# Pairing with a strand of TsaE: a minibinder, substitution by substitution

An exposed β-strand poses a two-part chemical problem: a binder must satisfy its backbone hydrogen bonds while accommodating the greasy and charged side chains around it. This site on the tRNA threonylcarbamoyladenosine biosynthesis protein TsaE from Leeuwenhoekiella mixes leucines and a phenylalanine with both acidic and basic residues. Every structure and outcome here comes from computation, with no assay behind it.

Target sequence: MTIAYGLDEVDEVAQKIIEYSKHKIILFEGNLGAGKTTLIKALVRALGSKEYVSSPTFSLLNEYQTEDGDPIYHMDLYRLKTENEAFDLGLEEVLENDFWKFIEWPDKINSLLSSNYHSAKIISTNEKKRSLEFI

Starting minibinder, 69 residues: SNRIVKSIRIQILPKRDEDGEPYYIVIIRATFVSGRETLSIFFLPAAEDGGLDLDLLRDAVNSTLGIPQ

Predicted structure:
Amino acid sequence: MTIAYGLDEVDEVAQKIIEYSKHKIILFEGNLGAGKTTLIKALVRALGSKEYVSSPTFSLLNEYQTEDGDPIYHMDLYRLKTENEAFDLGLEEVLENDFWKFIEWPDKINSLLSSNYHSAKIISTNEKKRSLEFI
Amino acid sequence: SNRIVKSIRIQILPKRDEDGEPYYIVIIRATFVSGRETLSIFFLPAAEDGGLDLDLLRDAVNSTLGIPQ
């Protein structure tokens, strides 16, 4: 699935991703500033989270909740140093559960992933436009 | 409100990168009066003296509790 979108359309794109998804793990790829976090915030909203969605500096993992109380995980692994740190932090358990996980910079956890995930590649085409390739 | 904090647990894991520079992984678990729990994990660079940066720790705690900056 390939979608060209403006940042003002991000909620509609998030809804399409949820409808298209067969798996609850989505790996996000794209350069810094490509709009990965913006789209993830829209996905969290689309899943019914009523919590104030923030993007705190230096966050590795944040947990949000759906309206029904199910967890939604946002991971930003940019600063993760080694795969052993992922094990020490218990990320394997989070990856194995049956809840939504949106993961930026997934390189360090490739060995922890099964074949049950989607990949979202985001390219900034200008200040306000993006291209999403979702597999 | 659902945001009334019952307890907070903070684990601080001192680390060193491949160049020997210190950093801290901070694991924060909050339990709210509603019984809801939440988890946040942060990578905090060290303060100038190599110790835990208390301003960054405060920001991480506030973010976990949903307190605006």

The binder's third strand makes backbone hydrogen bonds from L39 to target E63, from I41 to target L60 and L61, and from F43 to target F58. Its second strand covers target L89, and its helix meets target P56 and F58. Each candidate is built on the template, the best design so far. Residues belong to the binder unless marked as the target's.

## 1. I25->R/F43->W/P45->I

This combination is predicted to be severely damaging. In the template, I25 rests on target L89, F43 on target L60, R79 and K81, and P45 on target F58. The candidate has no reliable bound arrangement, so its contacts are unknown. Charge beside a leucine, a larger ring or the replacement of proline could each contribute.

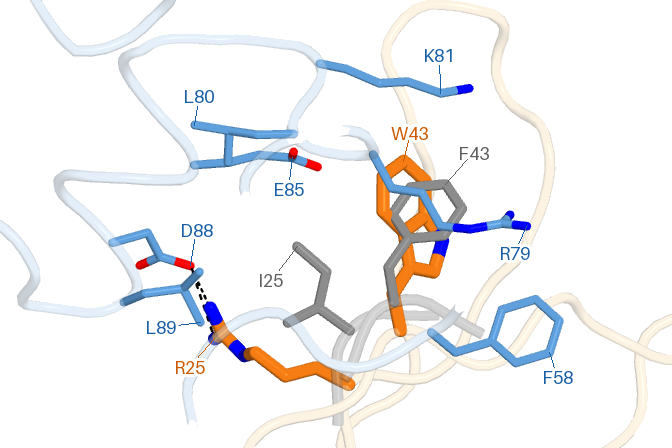
F43->W and I25->R with target F58, R79, K81 and L89, showing old side chains in gray, new ones in orange and target residues in blue. These views use one predicted model apiece and draw its polar contacts as dashes; a bond that most other predictions lack is treated as absent in the text.

## 2. L39->E/F43->Y/L56->F

Predicted affinity is lower. Y43 adds a hydrogen bond to target K81, and helix position 56 still meets target F58. E39, however, loses the leucine's contact with target L61 and its backbone pairing with target E63, though another hydrogen bond remains. Placing two acids together may disturb the strand, but that effect is not isolated.

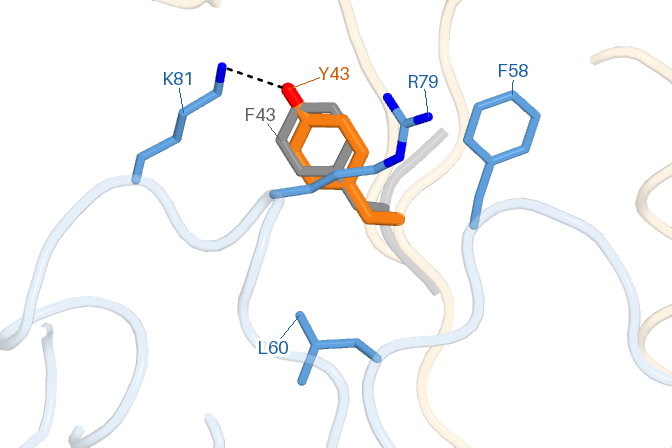
F43->Y among target F58, L60, R79 and K81.

## 3. R16->K/L39->Q/A47->D

These substitutions are predicted to be tolerated, and the template stays. Positions 16, on the first strand, and 47, in a loop, have no persistent target contact before or after. Q39 leaves target L61 but remains paired with target E63, suggesting that the leucine's packing is dispensable.

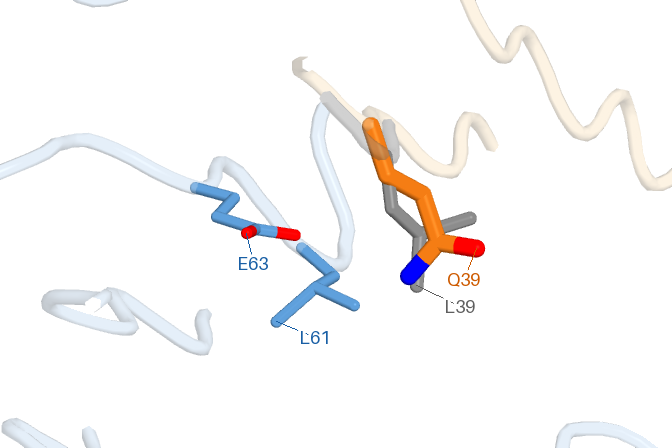
L39->Q beside target L61 and E63.

## 4. F42->L

The candidate comes out level in the prediction. Leucine lies against target S59 as phenylalanine does, so this third-strand contact apparently needs no ring. Elsewhere, S63 gains a backbone hydrogen bond to target S54, while I27 loses its packing against target L89.

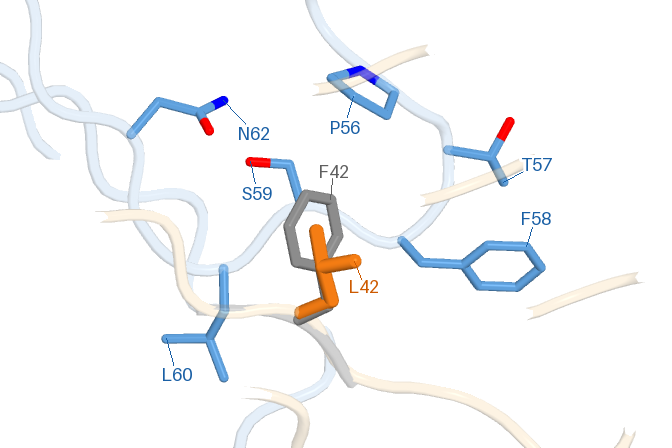
F42->L with target P56, F58, S59 and N62.

## 5. R36->Q

Predicted affinity is essentially unchanged. R36, on the third strand, forms a salt bridge with target E51 and leans on target Q65, whereas glutamine only grazes the latter. Either the bridge contributes little, or a new backbone hydrogen bond from E37 to target Q65 compensates.

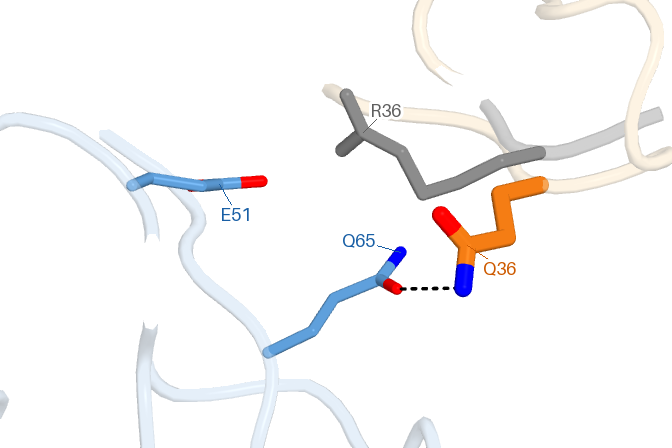
R36->Q near target E51 and Q65.

## 6. L13->Y/K15->A/P45->I

This set comes out far behind in the prediction. In the template's first strand, L13 brushes target L89 and K15 brushes target E85 and D88, while P45 sits against target F58. No dependable complex emerges after the changes. Candidate 1 shares both this result and P45->I, which casts suspicion on the isoleucine without proving it responsible.

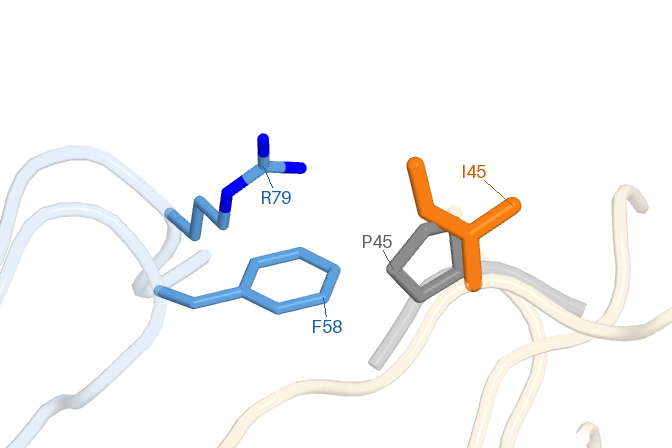
P45->I beside target F58 and R79.

## 7. T38->A

This substitution is expected to reduce affinity. Both residues make only glancing contact with target E63, but neighboring L39 loses a backbone hydrogen bond to that glutamate. Threonine's branched side chain favors extended strands, so it may help hold this stretch in position for pairing.

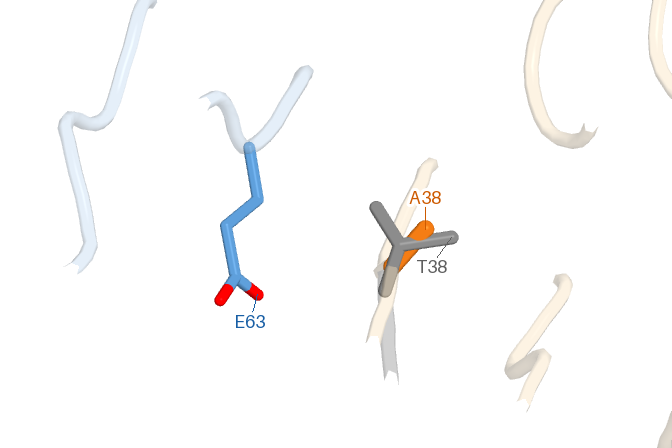
T38->A next to target E63.

## 8. I25->W/T38->Q/P45->A

The combination is predicted to be tolerated, without displacing the template. W25 reaches beyond target L89 to target L60, E85 and D88, and Q38 meets target Y64. A45 gives up target F58, while I27, R36 and L39 also lose packing contacts. Gains and losses may cancel, and proline at 45 is not essential in this setting.

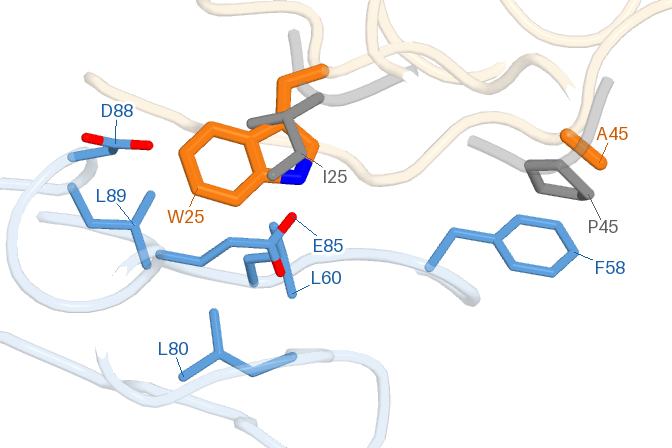
I25->W and P45->A with target F58, L60, E85, D88 and L89.

## 9. L39->Q

On its own, this change leaves predicted affinity about the same. Glutamine preserves the backbone pairing with target E63 and, here, the contact with target L61. A neutral polar side chain seems to serve as well as leucine.

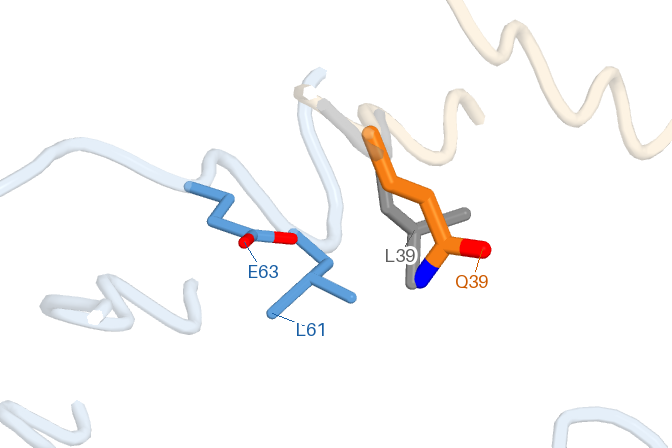
L39->Q alongside target L61 and E63.

## 10. F42->Y

The prediction shows no clear difference. Tyrosine rests against target S59 like phenylalanine, and its hydroxyl finds no new partner. Together with candidate 4, this suggests some latitude at position 42.

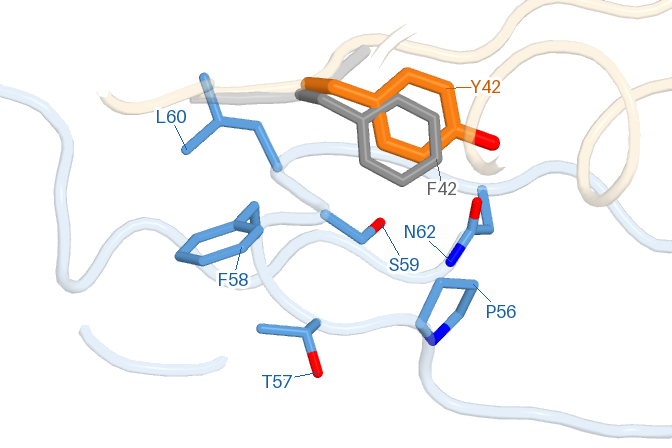
F42->Y near target P56, F58, S59 and N62.

## 11. K15->G/F43->L/L44->V

These substitutions are predicted to be damaging. G15 loses the lysine's faint contact with target E85 and D88. L43 still presses against target L60, R79 and K81, and V44 stays on target F58, which gains F42 as a neighbor but loses P45. The contacts offer no clear cause, although glycine could loosen the first strand.

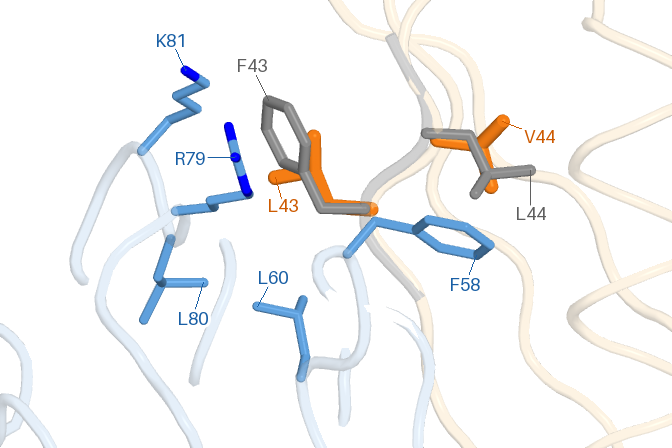
F43->L and L44->V with target F58, L60, R79 and K81.

## 12. F43->S

Predicted affinity is much higher, and this candidate becomes the template. Serine keeps the backbone hydrogen bond to target F58 and the contact with target L60, but withdraws from target R79 and K81. F42 gains packing against target F58, while I25 loses its hold on target L89.

A plausible inference is that a bulky side chain crowds the two basic residues or shields them from water. Small, polar serine would relieve that cost while preserving the strand pairing.

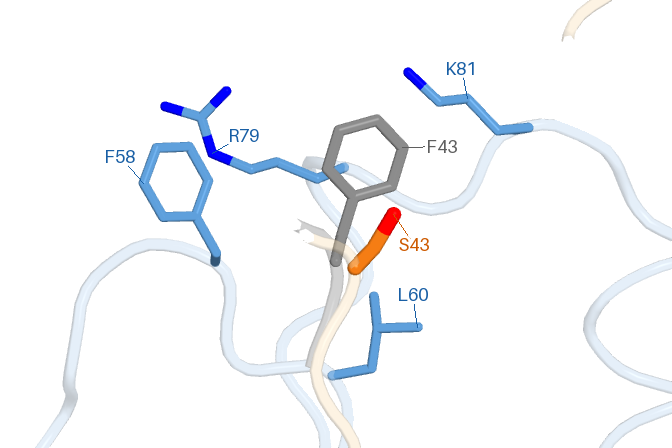
F43->S among target F58, L60, R79 and K81.

## 13. L39->Q

On the S43 template, this substitution is again predicted to be tolerated, and it is not kept. Pairing with target E63 survives, although position 39 separates from target L61 and F42 from target F58. Neither packing contact appears decisive.

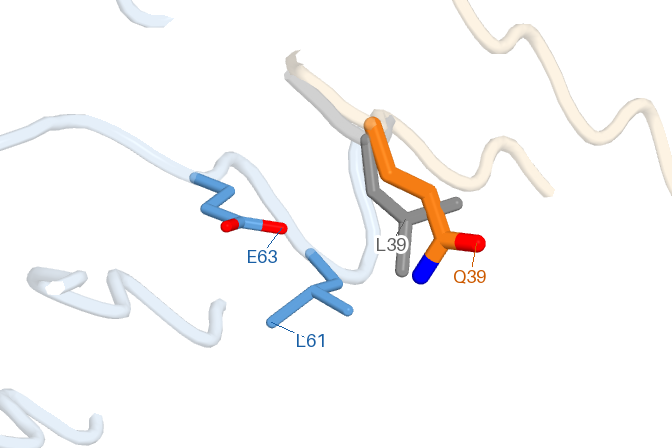
L39->Q with target L61 and E63.

## 14. R36->F/L39->D/S40->M

This trio is expected to reduce affinity sharply. F36 trades the salt bridge with target E51 for packing against target E51, Y64 and Q65. M40 touches target N62 but loses serine's hydrogen bond to it. D39 remains paired with target E63 while bringing a like charge close. Repulsion would fit candidate 2 as well, though the lost polar interactions may share the blame.

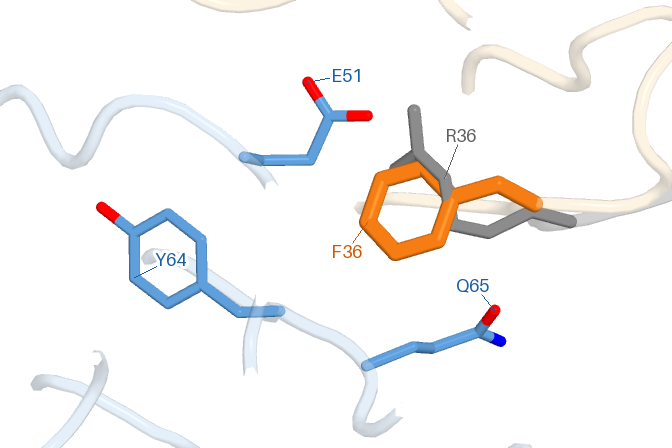
R36->F beside target E51, Y64 and Q65.

## 15. L39->Q/L44->I/L56->F

The candidate comes out ahead in the prediction, and all three substitutions join S43 in the template. Q39 exchanges contact with target L61 for an additional hydrogen bond to target E63. I44 and F56 both meet target F58, as the leucines do, and I25 returns to target L89.

Since L39->Q alone is neutral, a better fit around target F58 is a reasonable guess. Neither hydrophobic change is tested alone, however, and L56->F also appears in candidate 2, which falls behind.

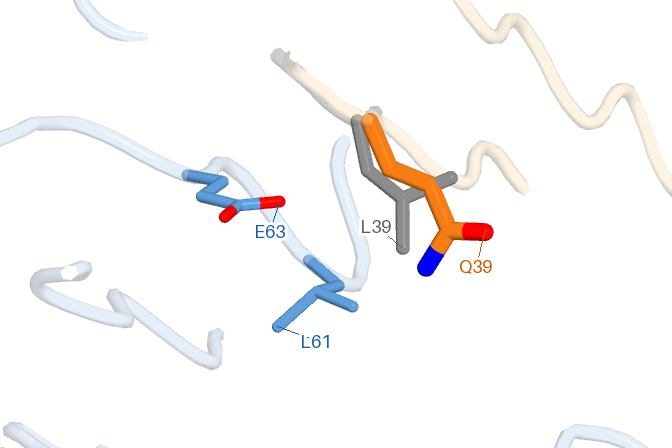
L39->Q near target L61 and E63.

## 16. R3->E/I27->K/Q39->M

Predicted affinity is far lower, so the template stands. Reversing the charge at loop position 3 removes a salt bridge with target E51. K27, like the isoleucine, only skims target L89, but puts a charge near that hydrophobic side chain. M39 stays paired with target E63 and reaches target L61.

Elsewhere, K15 gains a salt bridge with target D88, while I25 and I44 lose their packing against target L89 and F58, respectively. The charge changes are plausible causes, though neither is isolated.

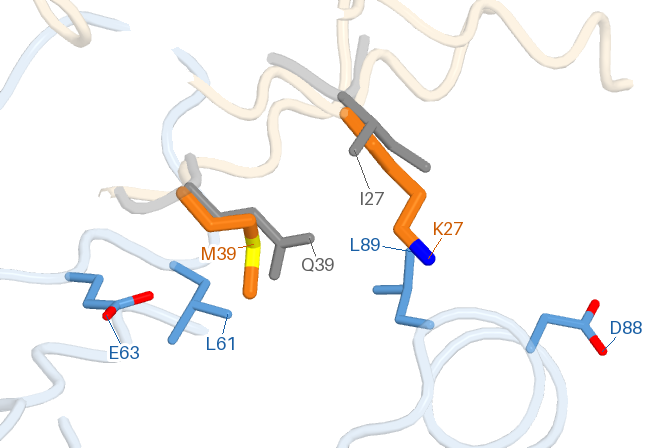
Q39->M and I27->K with target L61, E63, D88 and L89.

## 17. S43->M

This single substitution is predicted to be strongly damaging, and serine stays. Methionine retains the backbone bond to target F58 and the contact with target L60, but extends to target R79, L80 and K81. Meanwhile, Y23 loses its packing against target E85. The result mirrors candidate 12 and supports the inference that bulk here is costly, even when it adds contacts.

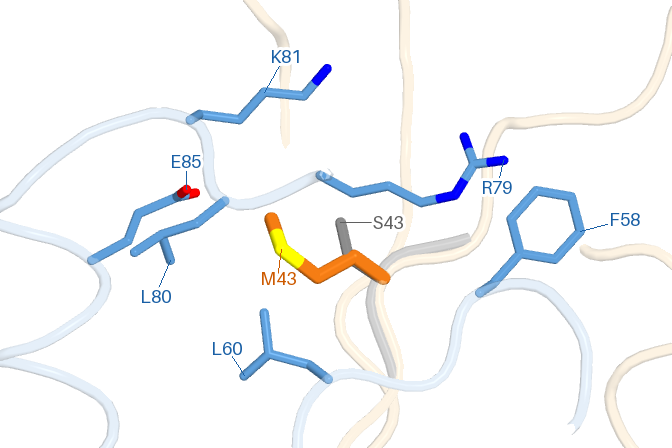
S43->M among target F58, L60, R79, L80, K81 and E85.

## What this target wants from a binder

The best design is candidate 15, which carries L39->Q/F43->S/L44->I/L56->F. Its complex is confidently modelled, and it comes out far ahead of the start in the prediction.

Final sequence: SNRIVKSIRIQILPKRDEDGEPYYIVIIRATFVSGRETQSIFSIPAAEDGGLDLDFLRDAVNSTLGIPQ

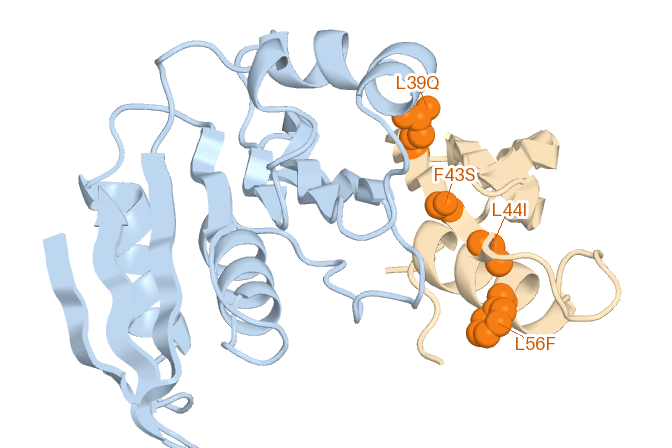
The whole final complex, with the target in pale blue, the binder in pale orange and side chains that differ from the start as orange spheres.

The predictions favor a strand paired through positions 39, 41 and 43 with target E63, L61, L60 and F58. Their clearest preference is for small, polar serine at 43, clear of target R79 and K81. Threonine is favored over alanine at 38. Position 39 accepts leucine or glutamine, and 42 accepts phenylalanine, leucine or tyrosine.

Hydrophobic packing flanks this pairing in the best model. F42, I44, P45 and F56 gather around target F58, while I25 and the never-varied I41 cover target L89. Polar contacts complete the interface: Y23 with target E85, S40 with target N62, and R3 and R36 with target E51, although glutamine can replace R36.

Above all, the predictions argue against bulk at 43. Less firmly, because the evidence comes from combined substitutions, they disfavor acids at 3 or 39, positive charges at 25 or 27 near target L89, and isoleucine at 45.